# Fitting a minibinder to a krait phospholipase

This site on basic phospholipase A2 3, from Bungarus caeruleus, poses a mixed chemical problem. Greasy tryptophan, isoleucine and methionine side chains lie among threonines, glutamines and loop backbone, so a binder must cover nonpolar surface while leaving polar groups with hydrogen-bond partners.

Target sequence: NLQQFKNMIQCAGTRTWTAYINYGCYCGKGGSGTPVDKLDRCCYTHDHCYNQADSIPGCNPNIKTYSYTCTQPNITCTRTADACAKFLCDCDRTAAICFASAPYNINNIMISASNSCQ

Starting 91-residue minibinder: LFARARELEGRVRAAVDNEDMSRALALLNQLYGVEFRIEQQAHRSGDEEELARLAAVDRRIVSLIRYLLRVMSVLHRRRAARRSGGSAASQ

This is the structural model for those sequences.
Amino acid sequence: NLQQFKNMIQCAGTRTWTAYINYGCYCGKGGSGTPVDKLDRCCYTHDHCYNQADSIPGCNPNIKTYSYTCTQPNITCTRTADACAKFLCDCDRTAAICFASAPYNINNIMISASNSCQ
Amino acid sequence: LFARARELEGRVRAAVDNEDMSRALALLNQLYGVEFRIEQQAHRSGDEEELARLAAVDRRIVSLIRYLLRVMSVLHRRRAARRSGGSAASQ
């Protein structure tokens, strides 16, 4: 679920989830245009990963609870037969690791308020 | 740490109020750093009061982000209108 993803971000990296709710063209609410940097590409990929969950019945990324552990900075998704839980956990884990490895550029904070994402 | 977060919150708001977006973003990034340090401290201790105070910091940061977005949108619309419309309308 969304709270678990926020916790993964803080497990894998050195920034809280609030740093990622309005960054680039894809980090936060939906998006358009070309991702502006590596971090934005992480968000683009994560958005599309969630879109793929639509093919799994009842698989809502915001509310579906999965099982994982954090041994900072390592995230481990618990083995499960629940296809939705496995898929969402993998989406979120991959994104959290991607965020942690990507440079954070303050000039790309909130650029969606401009025409840069067209 | 909590006192430093409150100070930075105020400085971000002051910069946004003055439409100094470059400074507001730099200060917001510093606030994110302080927020992370608070998060690490609160989770290390497990103290319910510190976790509640962290949640309050998070809510205030989200509110600041929304305000900053509104101001940036207004500024960008003003800039775009000057470039595309000019004074030629109505004449």
């Amino acid at each position: 679920n969304l709270q678990q993803f926020k916790n993964m971000i803080q497990c894998a990296g050195t920034r809280t989830w609030t740093a990622y709710i309005n960054y680039g063209c894809y980090c936060g609410k939906g998006g358009s245009g070309t991702p502006v940097d590596k971090l934005d590409r992480c968000c683009y990929t994560h958005d599309h990963c969630y879109n793929q969950a639509d093919s799994i019945p009842g698989c809502n990324p915001n509310i579906k609870t999965y099982s994982y552990t954090c041994t900072q900075p390592n995230i481990t998704c618990t083995r499960t037969a629940d296809a939705c839980a496995k898929f969402l956990c993998d989406c979120d884990r991959t994104a959290a690791i991607c965020f942690a490895s990507a440079p954070y550029n303050i000039n790309n904070i909130m650029i969606s308020a401009s025409n840069s994402c067209q | 740490l909590f006192a430093r977060a409150r100070e930075l919150e105020g400085r971000v708001r002051a910069a946004v109020d003055n439409e100094d977006m470059s400074r507001a973003l730099a200060l917001l990034n510093q606030l994110y750093g302080v927020e992370f340090r608070i998060e690490q401290q609160a989770h290390r201790s497990g103290d319910e009061e510190e976790l509640a105070r962290l949640a309050a910091v998070d809510r205030r940061i989200v509110s600041l982000i929304r305000y900053l977005l509104r101001v940036m949108s207004v500024l960008h619309r003003r800039r775009a209108a000057r470039r595309s419309g000019g004074s030629a309308a109505s004449q």

All structures and binding effects here are computed from models of the interface, not measured. Each round applies one or more replacements to the baseline, the best binder so far, and is compared with it.

## The target's threonines and nonpolar patch

Problem 1. Binder Glu35, on helix 2, touches and hydrogen-bonds to target Thr16 and Thr18. Is predicted binding preserved in the Glu35Thr variant?

Solution. No, it is predicted to fall. Threonine touches only target Thr16, and both hydrogen bonds disappear. It is probably too short to bridge the pair. Glutamate stays.

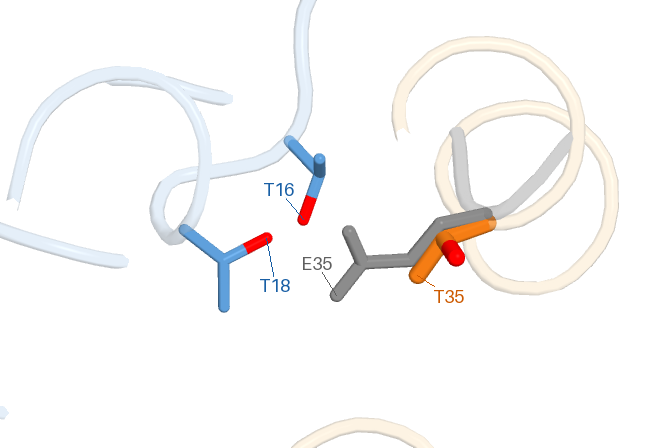
Glu35Thr beside target Thr16 and Thr18, with the old side chain gray, the new one orange and target residues blue. Each close-up shows one of several predicted models, with close polar atoms joined by dashes; some don't hold up in repeat predictions, and the text doesn't count them.

Problem 2. Binder His76, on helix 3, rests against target Ser114. Might the His76Tyr variant be expected to bind more poorly?

Solution. No; predicted binding is similar. Tyrosine keeps that contact and adds target Ala113, which suggests there is room for a larger ring but little to gain. The baseline keeps histidine.

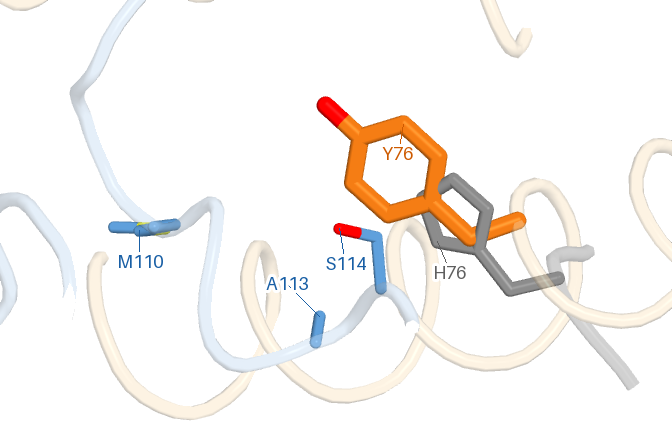
His76Tyr with target Met110, Ala113 and Ser114.

Problem 3. Binder Leu25, on helix 2, lies against target Ile109. Classify the predicted effect of Leu25Tyr on binding as increased, decreased or unchanged.

Solution. Greatly decreased, according to the prediction. The binder can no longer be placed reliably, so there are no new contacts to interpret. A bulky, rigid ring may not fit here. Leucine stays.

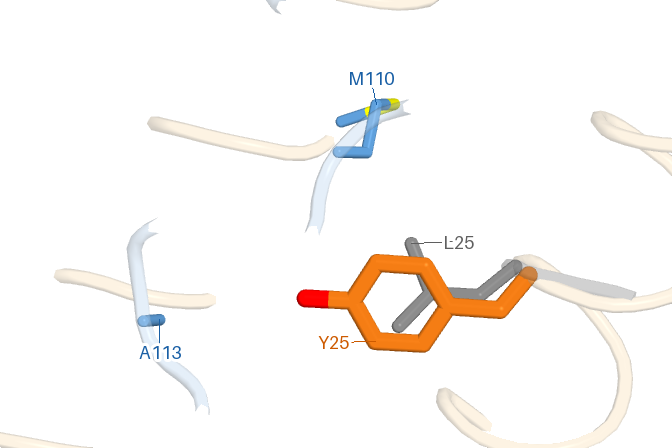
Leu25Tyr with target Met110 and Ala113, the old binder laid onto the new pose.

Problem 4. Binder Ile65, on helix 3, sits among target Ile21, Asn22 and Met110. Give a verdict on Ile65Val: tighter, looser or the same predicted binding?

Solution. Looser in the model. Valine meets the same neighbours but, being one carbon smaller, probably fills the space less well. Binder Glu39 also loses its hydrogen bond to target Gln10. Isoleucine stays.

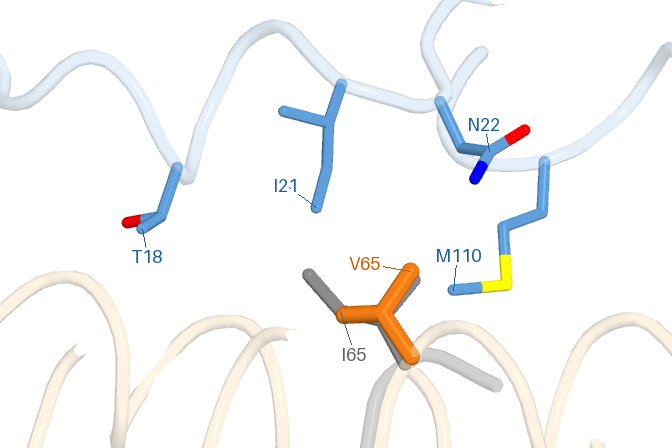
Ile65Val among target Thr18, Ile21, Asn22 and Met110.

Problem 5. Return to binder Leu25 and its contact with target Ile109. Is predicted binding preserved in the Leu25Lys variant?

Solution. Preserved and improved, the model predicts. Lysine still touches target Ile109 and now hydrogen-bonds to its backbone. The slim, flexible chain plausibly takes over leucine's packing while its amino tip adds a polar anchor. Leu25Lys enters the baseline.

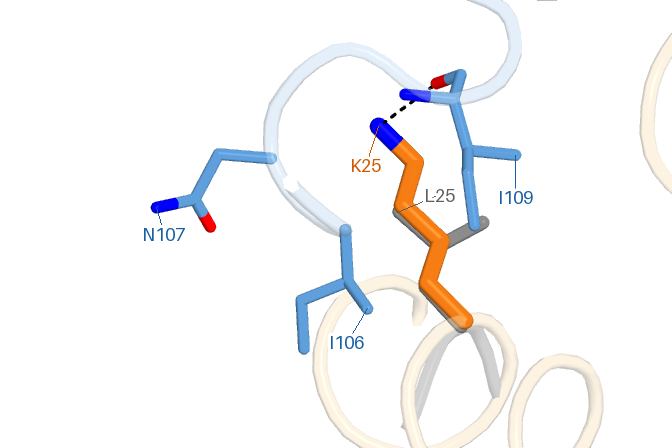
Leu25Lys with target Ile106, Asn107 and Ile109.

## The target's loops and the binder's periphery

Problem 6. Binder Phe36, on helix 2, covers target Gln10 and the loop from Gly13 to Thr16. Might the Phe36His variant be expected to bind more poorly?

Solution. Yes, much poorer binding is expected. Histidine hydrogen-bonds to the backbone of target Thr14 but touches nothing else, and binder Glu39 and Gln40 lose their hydrogen bonds to the target. Broad nonpolar coverage seems worth more here than the new bond. Phenylalanine stays.

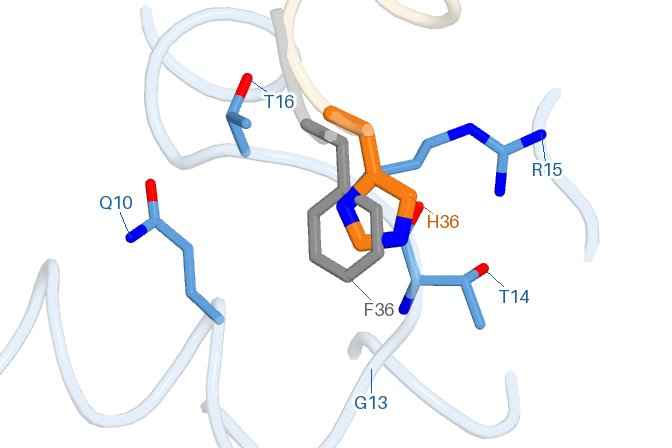
Phe36His with target Gln10, Gly13, Thr14, Arg15 and Thr16.

Problem 7. Binder Met72, on helix 3, contacts target Met110 and Ala113. With Met72Ser, is predicted binding increased, decreased or unchanged?

Solution. Essentially unchanged in the model. Serine hardly reaches either residue, but binder His76 gains a hydrogen bond to the backbone of target Ala113, which may compensate. The baseline keeps methionine.

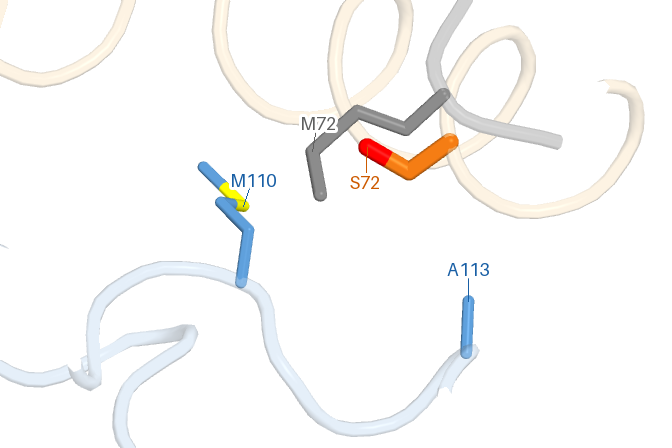
Met72Ser with target Met110 and Ala113.

Problem 8. On helix 2, binder Lys25 hydrogen-bonds to target Ile109 and binder Ala26 grazes target Ile106. On helix 3, binder Leu68 and Met72 meet target Met110, with Met72 also reaching target Ala113. Give a verdict on Lys25Ile, Ala26Tyr, Leu68Ile and Met72Phe together: tighter, looser or the same predicted binding?

Solution. Far looser, by prediction. Binder Ile25 touches target Ile109 and Met110 but cannot make the backbone hydrogen bond. Binder Tyr26 finds no consistent partner, while Ile68 and Phe72 keep their predecessors' contacts. The lost bond may contribute, but no single replacement can be blamed. None is kept.

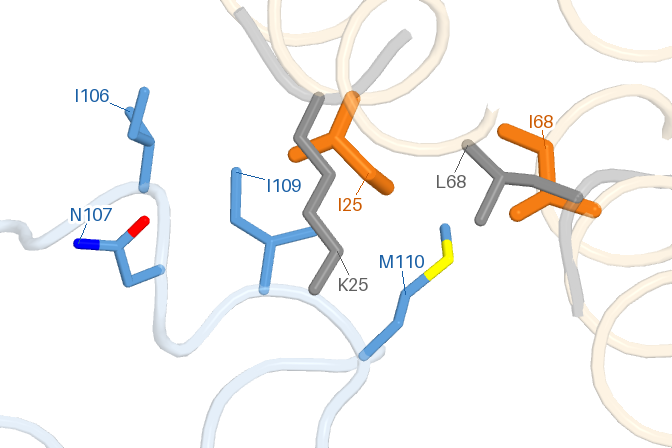
Lys25Ile and Leu68Ile with target Ile106, Asn107, Ile109 and Met110.

Problem 9. Binder Tyr32, on helix 2, lies over target Thr18 and Ala19, hydrogen-bonding to the former's backbone. Is predicted binding preserved in the Tyr32Val variant?

Solution. Yes, predicted binding is essentially preserved. Valine retains only the contact with target Ala19, so the ring and its hydrogen bond appear dispensable, though the contacts do not explain why. Tyrosine stays.

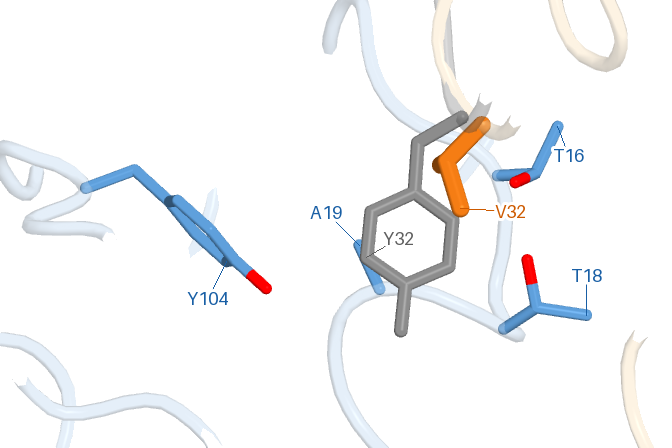
Tyr32Val with target Thr16, Thr18, Ala19 and Tyr104.

Problem 10. Binder Arg6, on helix 1, has no lasting contact with the target. Might the Arg6Val variant be expected to bind more poorly?

Solution. No; similar binding is expected. Valine has no regular partner either, presumably because this position lies away from the interface. The baseline is unaltered.

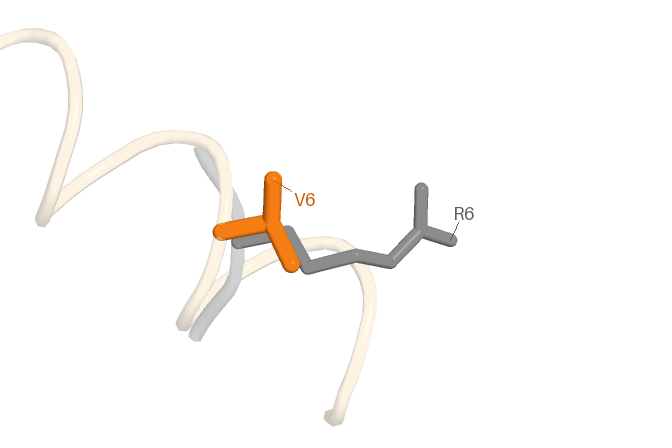
Arg6Val, with no target residue close enough to draw.

## The target's methionine and glutamines

Problem 11. Binder Leu68, on helix 3, presses against target Met110. Classify the predicted effect of Leu68Met on binding as increased, decreased or unchanged.

Solution. Increased, according to the model. The partner is still target Met110, so contacts alone do not explain the gain. An unbranched, flexible chain may settle against it more snugly. Leu68Met joins the baseline.

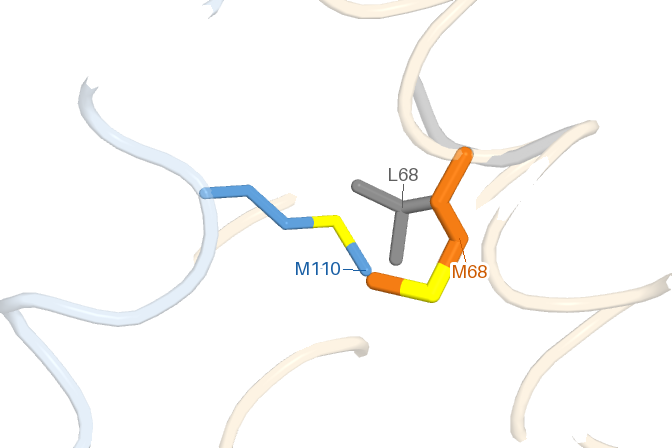
Leu68Met beside target Met110.

Problem 12. Along helix 3, binder Val62 touches target Trp17, binder Met68 touches target Met110, and binder Leu69 spans target Asn22 and Met110. Binder His76 meets target Ser114 and hydrogen-bonds to target Asn115. Do Val62Tyr, Met68Tyr, Leu69Val and His76Tyr together give tighter, looser or the same predicted binding?

Solution. Far looser in the prediction, with no trustworthy arrangement of the complex. Crowding by the new rings is one possibility. His76Tyr alone makes little difference on an earlier baseline, which points toward the other replacements without separating them. None is carried forward.

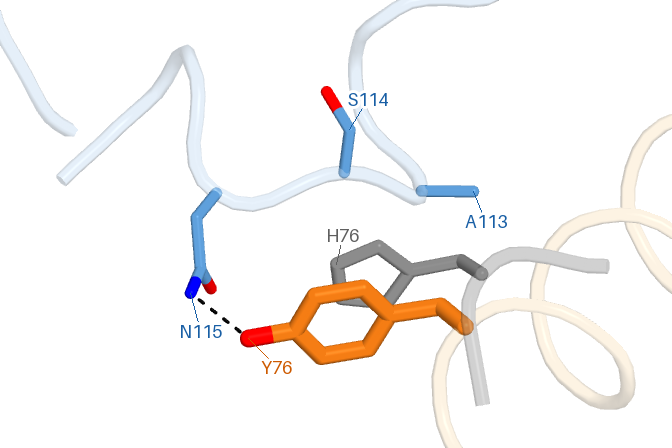
His76Tyr with target Ala113, Ser114 and Asn115.

Problem 13. Binder Gln40, on helix 2, hydrogen-bonds to target Gln72. Is predicted binding preserved in the Gln40His variant?

Solution. No, the model predicts a reduction. Histidine only brushes target Gln72, and binder Phe36 loses touch with target Gln10 and Gly13. The ring probably cannot place a polar atom where the flexible amide does. Glutamine stays.

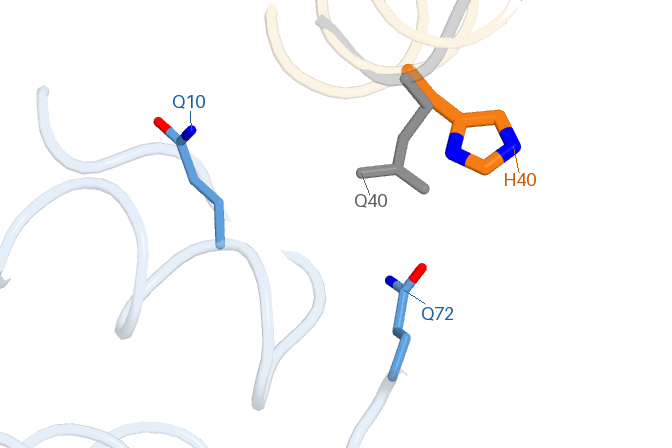
Gln40His with target Gln10 and Gln72.

## The target's tryptophan and the surrounding face

Problem 14. Binder Asn29, on helix 2, touches target Ile106. On helix 3, binder Asp58 and Ile61 meet target Trp17 and Thr18 respectively, and binder Ser73 skims target Ala113. Might a variant with Asn29Leu, Asp58Glu, Ile61Val and Ser73Lys be expected to bind more poorly?

Solution. No; it is predicted to bind slightly better. Leucine meets target Tyr104, glutamate adds a hydrogen bond to target Trp17, valine keeps target Thr18, and lysine rests on target Ala113. Extra reach and nonpolar contact may help, but the credit belongs to the set. All four enter the baseline.

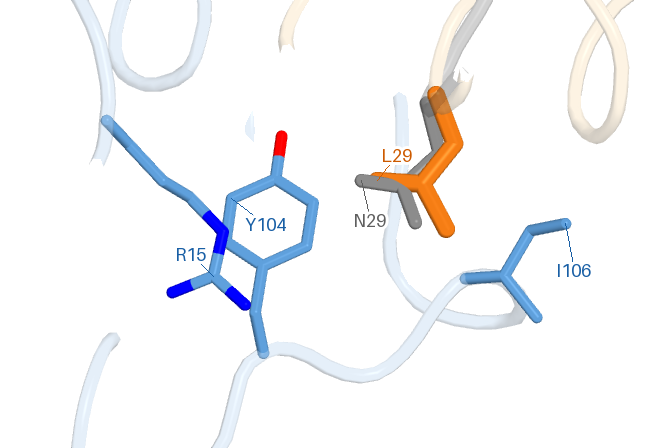
Asn29Leu with target Arg15, Tyr104 and Ile106.

Problem 15. Binder Leu28, on helix 2, grazes target Ile109 and Met110, and binder Glu58 hydrogen-bonds to target Trp17. Binder Ile65 contacts target Thr18, Ile21 and Met110, while binder Leu69 contacts target Asn22, Met110 and Ala113. With Leu28Phe, Glu58Phe, Ile65Trp and Leu69Thr, is predicted binding increased, decreased or unchanged?

Solution. Sharply decreased in the model, which leaves the binder's placement uncertain. Three new aromatic side chains may overfill the interface, and phenylalanine cannot supply glutamate's hydrogen bond, but the individual effects are unresolved. The baseline stands.

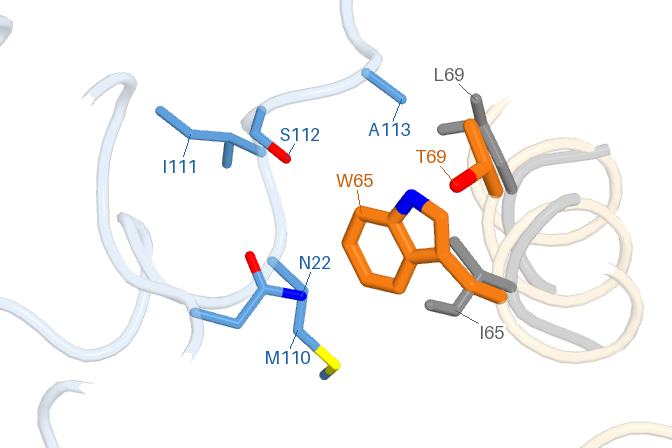
Ile65Trp and Leu69Thr with target Asn22 and Met110 through Ala113, the old binder laid onto the new pose.

Problem 16. Binder Glu39, on helix 2, touches and hydrogen-bonds to target Gln10. Give a verdict on Glu39His: tighter, looser or the same predicted binding?

Solution. Much looser, the model predicts. Histidine keeps the contact but loses the bond, and the binder shifts, bringing its Arg66 near target Lys6. A lost anchor and repulsion between these positive charges may both contribute. Glutamate stays.

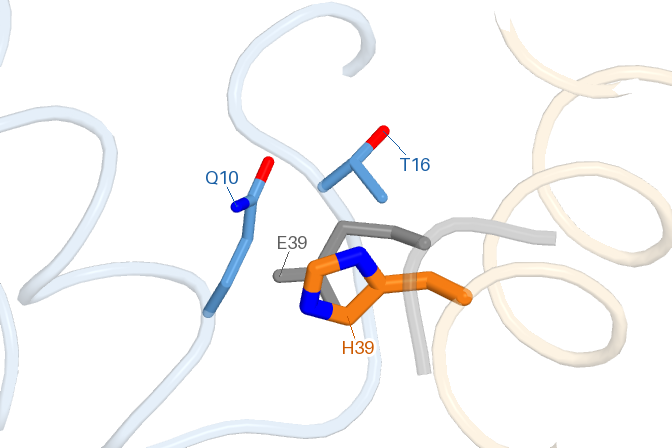
Glu39His with target Gln10 and Thr16.

## The whole interface

The best design of the series carries Leu25Lys, Asn29Leu, Asp58Glu, Ile61Val, Leu68Met and Ser73Lys. Its interface is confidently modelled, and it is predicted to bind far better than the start.

Its sequence: LFARARELEGRVRAAVDNEDMSRAKALLLQLYGVEFRIEQQAHRSGDEEELARLAAVERRVVSLIRYMLRVMKVLHRRRAARRSGGSAASQ

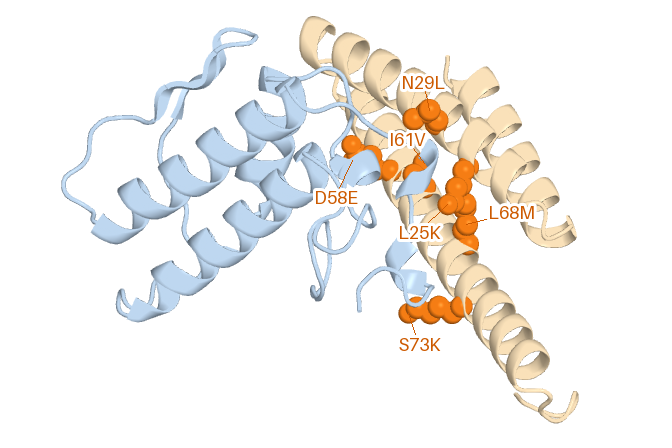
The final complex, with the target pale blue, the binder pale orange and side chains that differ from the start as orange spheres.

On binder helix 2, the predictions favor phenylalanine at 36 across the target's Gly13 to Thr16 loop, supported by long, flexible hydrogen-bonding side chains. These are lysine at 25 for the backbone of target Ile109, glutamate at 35 for the target's threonines, glutamate at 39 for target Gln10 and glutamine at 40 for target Gln72.

On binder helix 3, they favor nonpolar chains against target Met110, particularly isoleucine at 65 and methionine at 68. Glutamate at 58, facing target Trp17, has support only as part of a group. Binder positions 6, 32, 72 and 76 each tolerate the single replacement tried.

The predictions argue against shortening binder residues 35 or 65, against histidine at 36, 39 or 40, and against tyrosine at 25. Every variant that introduces several aromatic side chains at once is also predicted to bind far worse.